Designing a Minibinder Against a Rosistilla HEAT Repeat Protein

The target was a HEAT repeat domain-containing protein from Rosistilla, possibly a single domain of it.

Target sequence: MPELEEVIDQLWLHNTFAEDPWTVDRAFAAIRDDGEIAIDGLIWALGHKDVGLKLLALRLLREFGEEAKRALQAVEKCLLDGNRLVRIAAGETVRLMQKFADQV

The starting binder was a helical miniprotein of 79 residues: SVEEIVERVAASFGDVAARFEGFYDDIVEIFREARSPEEAREGLRRLVRKMKERGYSNAEILIFSLFFMAAYREYLREQ

Structure prediction before any mutation:
């Protein structure tokens, strides 16, 4: 695995949590084997005021798919966020999560 | 103060932040001593290595690092 340290450095250096798909993919790859802790942390990150952090959390939660369905309520709260980009990203994430929930 | 910033950001992270309470003094020290964003980044790198040595998971380390970055951004706004 390219080192978690490199992922952290990229997040720091670009001062953008969510705009580099390569960095997001590598972050997910680093944490996917510990999804319980990751999802809990991402749900709590959605409660923080930093727009970039919320956007990153939404991007990572959608990568977890059905495993992250317990995050749906927290993501739905972001549909009412004061920031337009957060609202848009939350809508995309809700749609993806409801797709998994509707697949019976 | 630096301590107040760390506590405020930790409140937004709820119970997850409790896993990192042992590092809060280190964060405060790093923010007070760093003369530049690069020095703060080096401080974070040291904490990440310490967390690896103590057996924290990659997920815990990434979440901590996001917490650190959020707190640092808040710290810079209050300068």
């Amino acid at each position: 695995m390219p080192e978690l340290e490199e992922v952290i450095d990229q997040l720091w250096l670009h001062n953008t949590f969510a705009e580099d798909p390569w960095t997001v993919d590598r972050a997910f790859a680093a944490i996917r084997d510990d999804g319980e802790i990751a999802i809990d942390g991402l749900i709590w990150a959605l409660g923080h005021k930093d727009v970039g952090l919320k956007l990153l959390a939404l991007r990572l939660l959608r990568e977890f798919g059905e495993e992250a369905k317990r995050a749906l309520q927290a993501v739905e709260k972001c549909l009412l966020d004061g920031n337009r980009l957060v609202r848009i990203a939350a809508g995309e994430t809700v749609r993806l999560m409801q797709k998994f929930a509707d697949q019976v | 103060s630096v301590e107040e910033i760390v506590e405020r950001v930790a409140a937004s992270f709820g119970d997850v932040a409790a896993r990192f309470e042992g590092f809060y003094d280190d964060i405060v020290e790093i923010f007070r001593e760093a003369r530049s964003p690069e020095e703060a980044r080096e401080g974070l790198r040291r904490l990440v290595r310490k967390m690896k040595e103590r057996g924290y998971s990659n997920a815990e380390i990434l979440i901590f690092s996001l917490f650190f970055m959020a707190a640092y951004r808040e710290y810079l706004r209050e300068q």

The site spanned target helices and loops, with hydrophobic residues such as Ile8, Trp12, Phe17, Ile37 and Leu53 and charged ones such as Glu5, Lys49 and Asp50. The binder met it mainly through helices 3 and 4. All structures and binding effects described here were computed predictions, not laboratory measurements.

Each round altered the best design so far, and substitutions were carried forward only where stated.

1. The binder was changed by R45T in helix 3 and A70L in helix 4. Its Arg45 had only grazed target Asp9, and its Ala70 target His48 and Leu53. No net effect on binding was predicted. The threonine made little contact, while the leucine packed against target Phe17, Trp44, His48 and Leu53. Losses elsewhere, including the salt bridge from binder Glu74 to target Lys49, may have offset that packing.

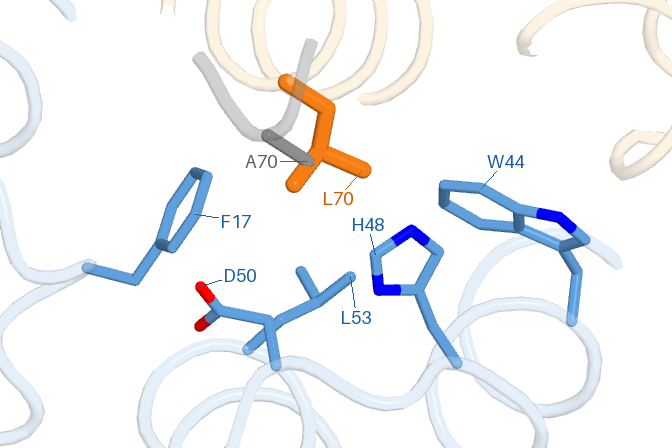
A70L near target Phe17, Trp44, His48 and Leu53, with the old side chain gray, the new one orange and target residues blue. Here and below, any dashes link polar atoms that lie close in one sampled model; the discussion ignores those that don't recur across predictions.

2. Introducing R45F, at the arginine that skimmed target Asp9, kept the predicted affinity about the same. The ring lay against target Glu5, Ile8 and Asp9, so added contact did not by itself bring a gain.

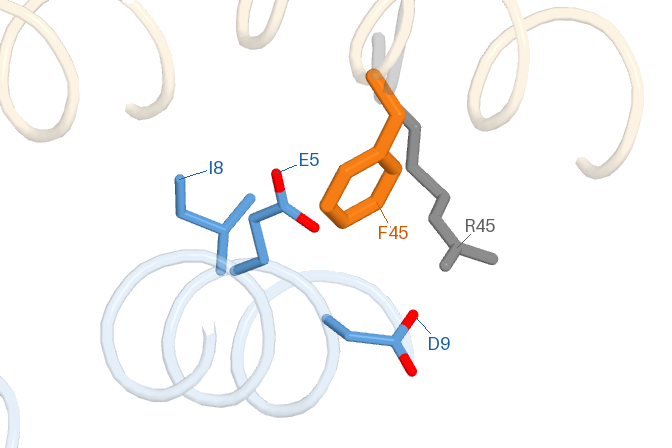
R45F beside target Glu5, Ile8 and Asp9.

3. F68I replaced a helix 4 ring that rested on target Trp12. Modelled binding afterward was essentially unchanged. The isoleucine had no stable contact, but binder Phe67 reached target Ala45 and His48, perhaps compensating.

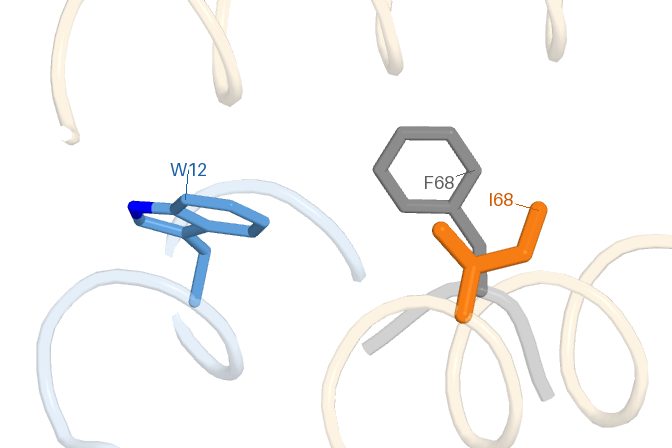
F68I beside target Trp12.

4. F13W and L66W enlarged binder Phe13 in helix 1, which brushed target Trp44, His48 and Leu53, and binder Leu66 in helix 4, which sat against target Leu53 and Leu56. With both made, the binder was expected to bind worse. Its Trp13 hydrogen-bonded to target His48 and its Trp66 added target Phe17 and Gly52, but packing elsewhere on target Ile31, Ile37 and Asp40 loosened. The bulky rings may have shifted the helices.

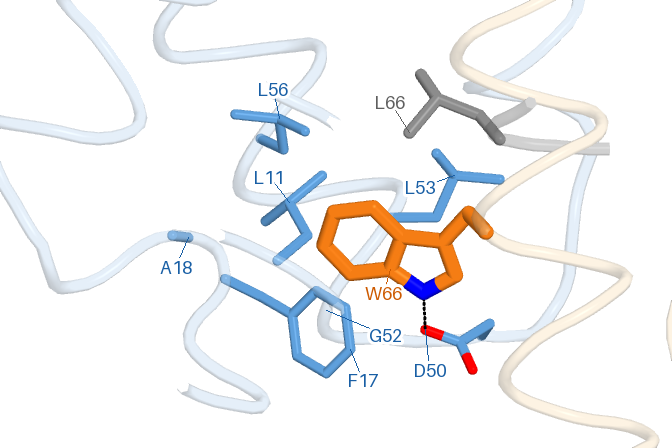
L66W among target Phe17, Gly52, Leu53 and Leu56.

5. This round examined L66I and M69F in helix 4, where the leucine touched target Leu53 and Leu56, and the methionine target Ile8, Leu11, Trp12 and Phe17. Predicted binding was diminished. The isoleucine kept the same partners, whereas the phenylalanine exchanged target Ile8 and Phe17 for Asn15 and Leu53. Flexible methionine may fit this surface better, though neither substitution was tested alone.

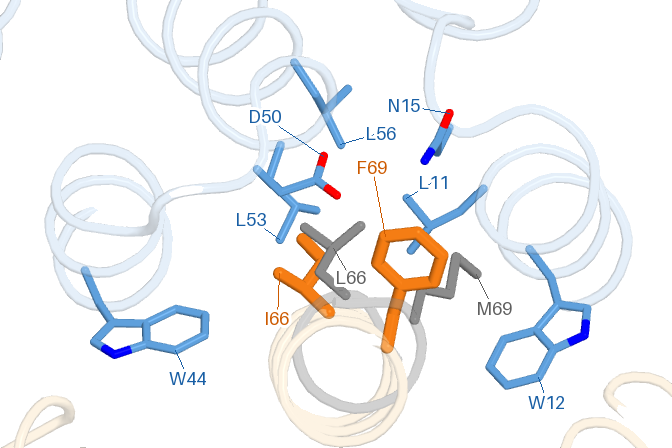
M69F and L66I near target Leu11, Trp12, Leu53 and Leu56.

6. Helix 2 was changed by V16I, at a valine lying against target Asp40, Gly41 and Trp44. What followed for computed binding was no net effect. The isoleucine only skimmed target Ile37, Asp40 and Gly41, suggesting that close packing here mattered little.

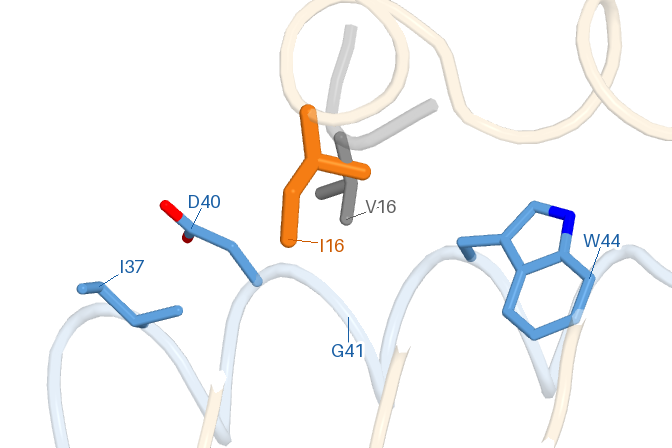
V16I near target Ile37, Asp40, Gly41 and Trp44.

7. Introducing F13L, where the helix 1 ring lightly touched target Trp44, His48 and Leu53, left predicted affinity about level. The leucine settled against target Trp44, and the salt bridge from binder Glu74 to target Lys49 disappeared. An aromatic ring seemed dispensable here.

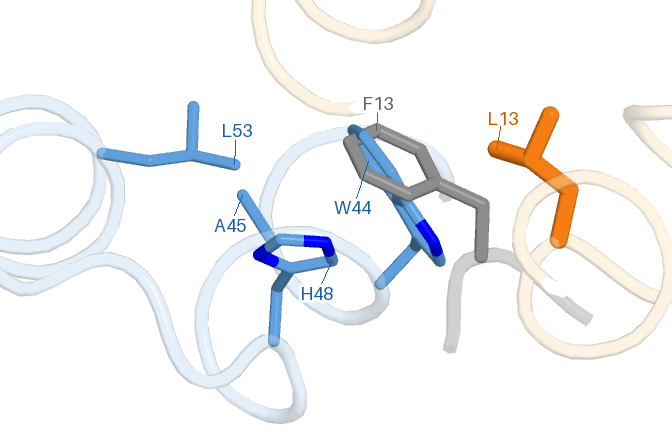
F13L near target Trp44, His48 and Leu53.

8. R45F was paired with I63L in helix 4. The arginine had grazed target Asp9, and the isoleucine had contacted target Gly41 and Leu42. Predicted binding after the pair was improved, and both were carried forward. Binder Phe45 again covered target Glu5, Ile8 and Asp9, binder Leu63 met target Ile37 and Gly41, and binder Phe67 gained target Ala45 and Leu53. Since R45F alone had been neutral, I63L appeared decisive, by itself or together with it. Leucine branches farther from the backbone and may have seated the helix better over the target's glycine.

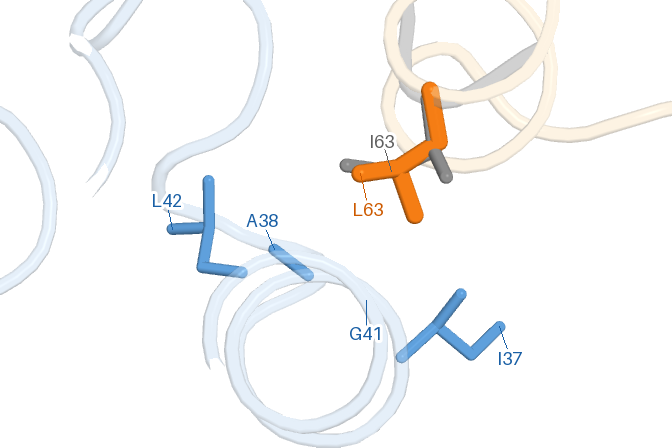
I63L beside target Ile37, Ala38, Gly41 and Leu42.

9. F13A removed a helix 1 ring that brushed target Trp44, and A40P replaced a helix 3 alanine lying on target Trp12. With these made, the binder was predicted to bind worse. The new residues packed against those same tryptophans, but binder Phe67 left target Ala45. A cavity or proline's backbone constraints could have been responsible; the round did not separate them.

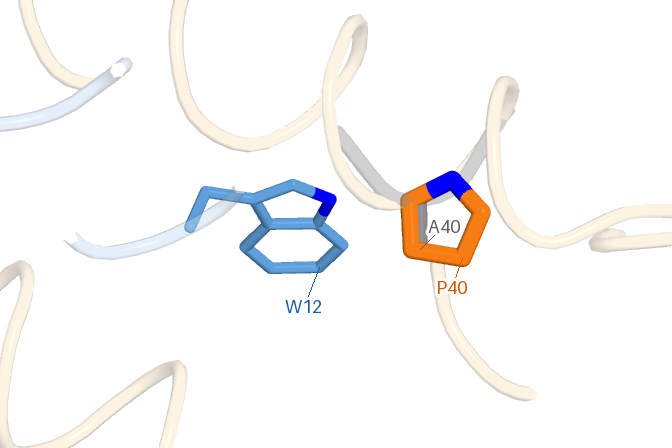
A40P beside target Trp12.

10. Next examined were N58S and L63V in helix 4. The asparagine had touched target Met1 and Leu4 and hydrogen-bonded to the backbone of target Ala30, while the leucine lay on target Ile37 and Gly41. Modelled binding was diminished. The serine touched Ala30 without that bond, and the valine retained only Gly41. Either shorter side chain may have lacked the necessary reach.

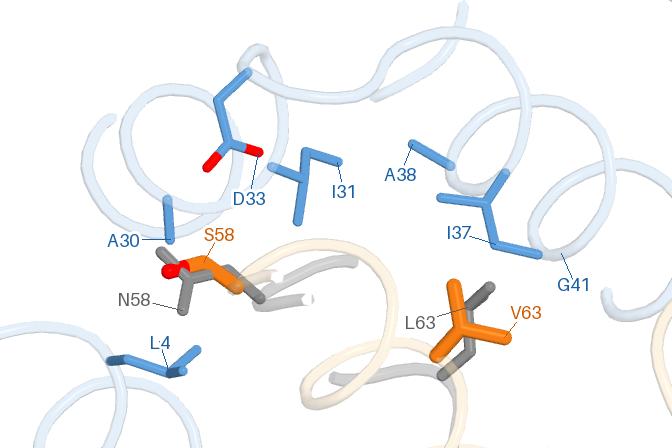
N58S and L63V near target Leu4, Ala30, Ile37 and Gly41.

11. Helix 1 was changed by S12Q, at a serine with a hydrogen bond to target His48 and a backbone hydrogen bond to target Trp44. The predicted consequence was impaired binding. Glutamine kept only the His48 bond, and binder Phe67 lost target Trp44, Ala45 and Leu53, possibly because the longer side chain disturbed the local fit.

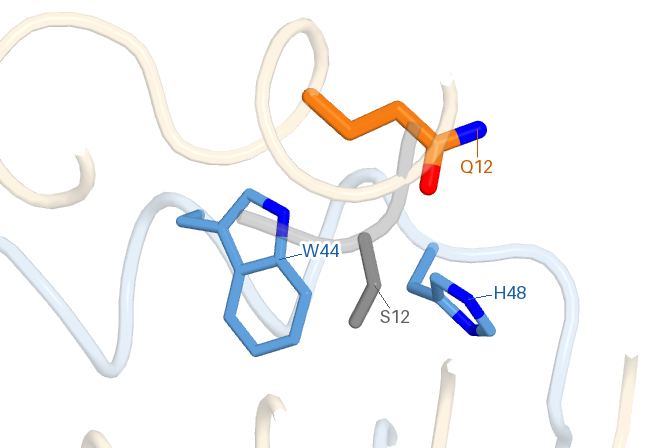
S12Q near target Trp44 and His48, with the old binder laid onto the new pose.

12. K52R replaced a helix 3 lysine that formed a salt bridge with target Glu5 and a hydrogen bond to the backbone of target Met1. Introducing it raised predicted affinity, and it joined the best design so far. Arginine kept the bridge but lost Met1, while binder Phe13 gained target Leu53 and binder Val16 gained target Asp40 and Gly41. Its broader charged group may suit the glutamate, although the contacts did not clearly explain the gain.

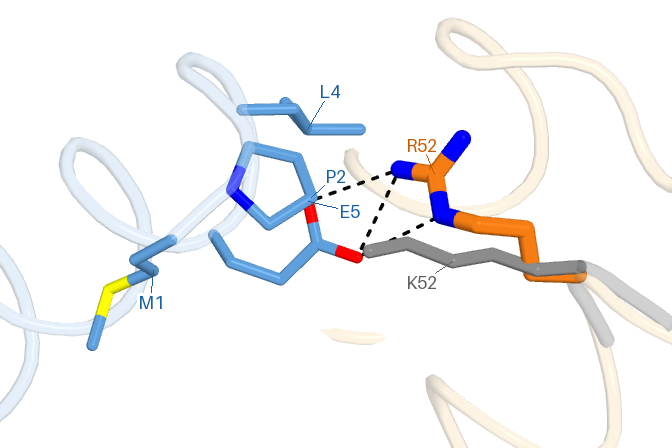
K52R near target Met1 and Glu5.

13. A70L was tried alone, at the helix 4 alanine that lightly touched target Phe17, His48 and Leu53. Computed binding afterward was reduced. The leucine pressed against target Phe17, His48 and Asp50, and binder Glu74 again lost its bridge to target Lys49. Bulk here probably disturbed the charged loop, a cost that different packing may have balanced in round 1.

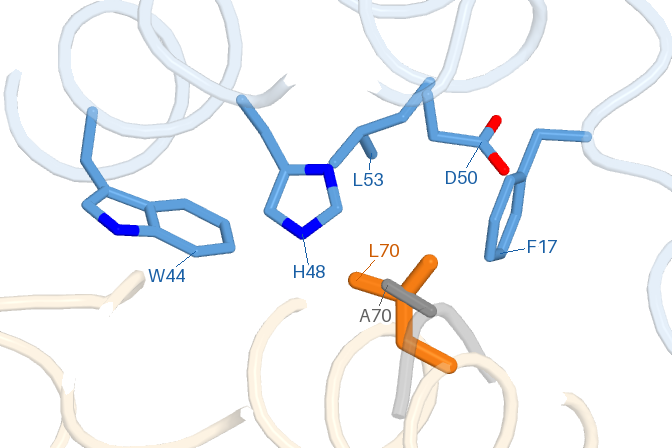
A70L among target Phe17, His48, Asp50 and Leu53.

14. R73E reversed the charge of a helix 4 arginine that lay on target Phe17 and paired with target Asp50. Once it was made, the binder was expected to bind worse. The glutamate lost both interactions and sat close to the aspartate, likely replacing attraction with repulsion.

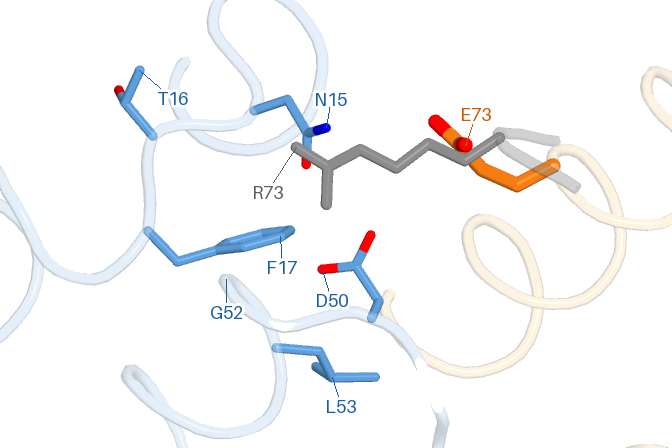
R73E near target Phe17 and Asp50.

15. S12Q was examined again, now at a serine that simply rested against target His48. Predicted binding was diminished by it. Glutamine added a hydrogen bond to that histidine, but binder Phe13 lost target Leu53, again suggesting that a longer residue unsettled nearby packing.

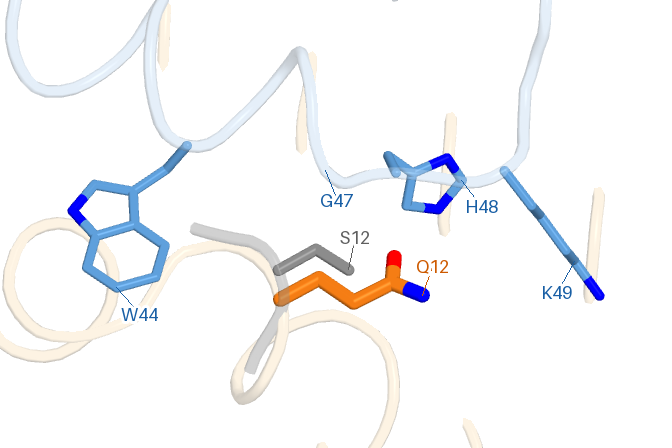
S12Q near target Trp44, Gly47, His48 and Lys49.

16. Helix 4 was changed by S65A and A70L. The serine had contacted target Ile8, and the alanine had grazed target Phe17, His48 and Leu53. What followed was impaired binding in the prediction. Binder Ala65 kept its contact, while binder Leu70 met target Phe17, His48 and Asp50, and the bridge to target Lys49 broke. Given round 13, A70L could have accounted for the loss.

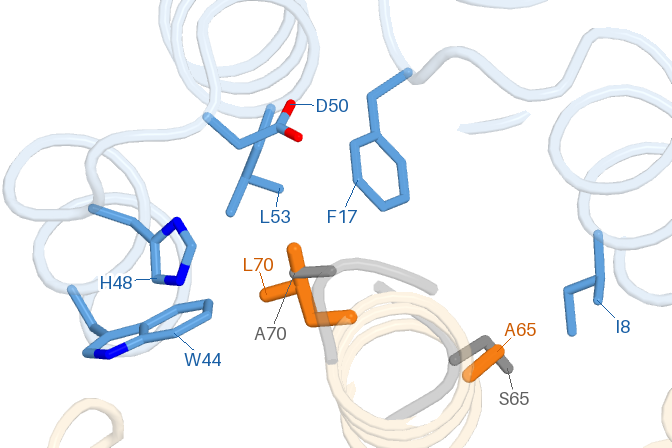
A70L and S65A near target Ile8, Phe17, His48 and Asp50.

17. E74K replaced the helix 4 glutamate that packed and formed a salt bridge with target Lys49. Introducing it greatly lowered predicted affinity. The new lysine found no lasting contact. Because the bridge had vanished without net cost in rounds 1 and 7, repulsion between the lysines probably added to the damage.

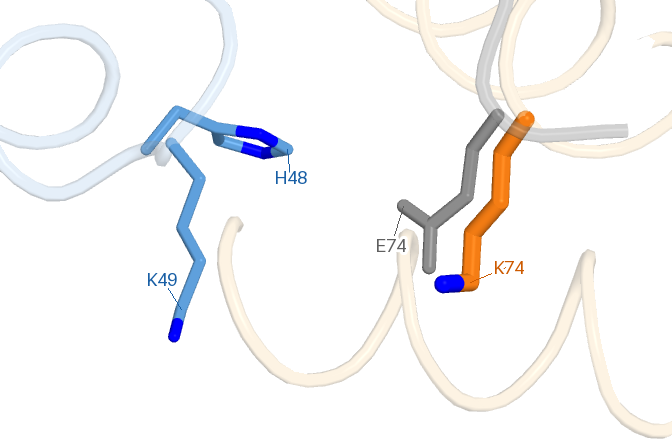
E74K near target His48 and Lys49.

The best design overall came from round 12, carried R45F, K52R and I63L, and was predicted to bind far better than the start, with a confidently modelled interface.

Final sequence: SVEEIVERVAASFGDVAARFEGFYDDIVEIFREARSPEEAREGLFRLVRKMRERGYSNAEILLFSLFFMAAYREYLREQ

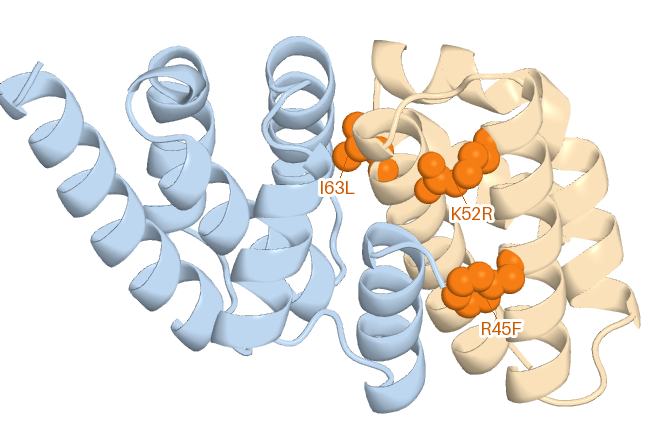
The final complex, with the target pale blue, the binder pale orange and the R45F, K52R and I63L side chains as orange spheres.

The predictions favored a hydrophobic face on binder helix 4: Leu63 over target Ile37 and Gly41, Leu66 against target Leu53 and Leu56, and Met69 against target Ile8, Leu11, Trp12 and Phe17. Around it they favored complementary charges, pairing binder Arg52, Arg73 and Glu74 with target Glu5, Asp50 and Lys49, respectively. Small side chains suited binder positions 12 and 70, while positions 13, 16, 45 and 68 tolerated some hydrophobic replacements. Support for keeping binder Asn58, Leu66 and Met69 came only from paired substitutions. The changes to avoid, by these predictions, were added bulk at binder positions 12 and 70 and charge reversal at 73 or, above all, 74.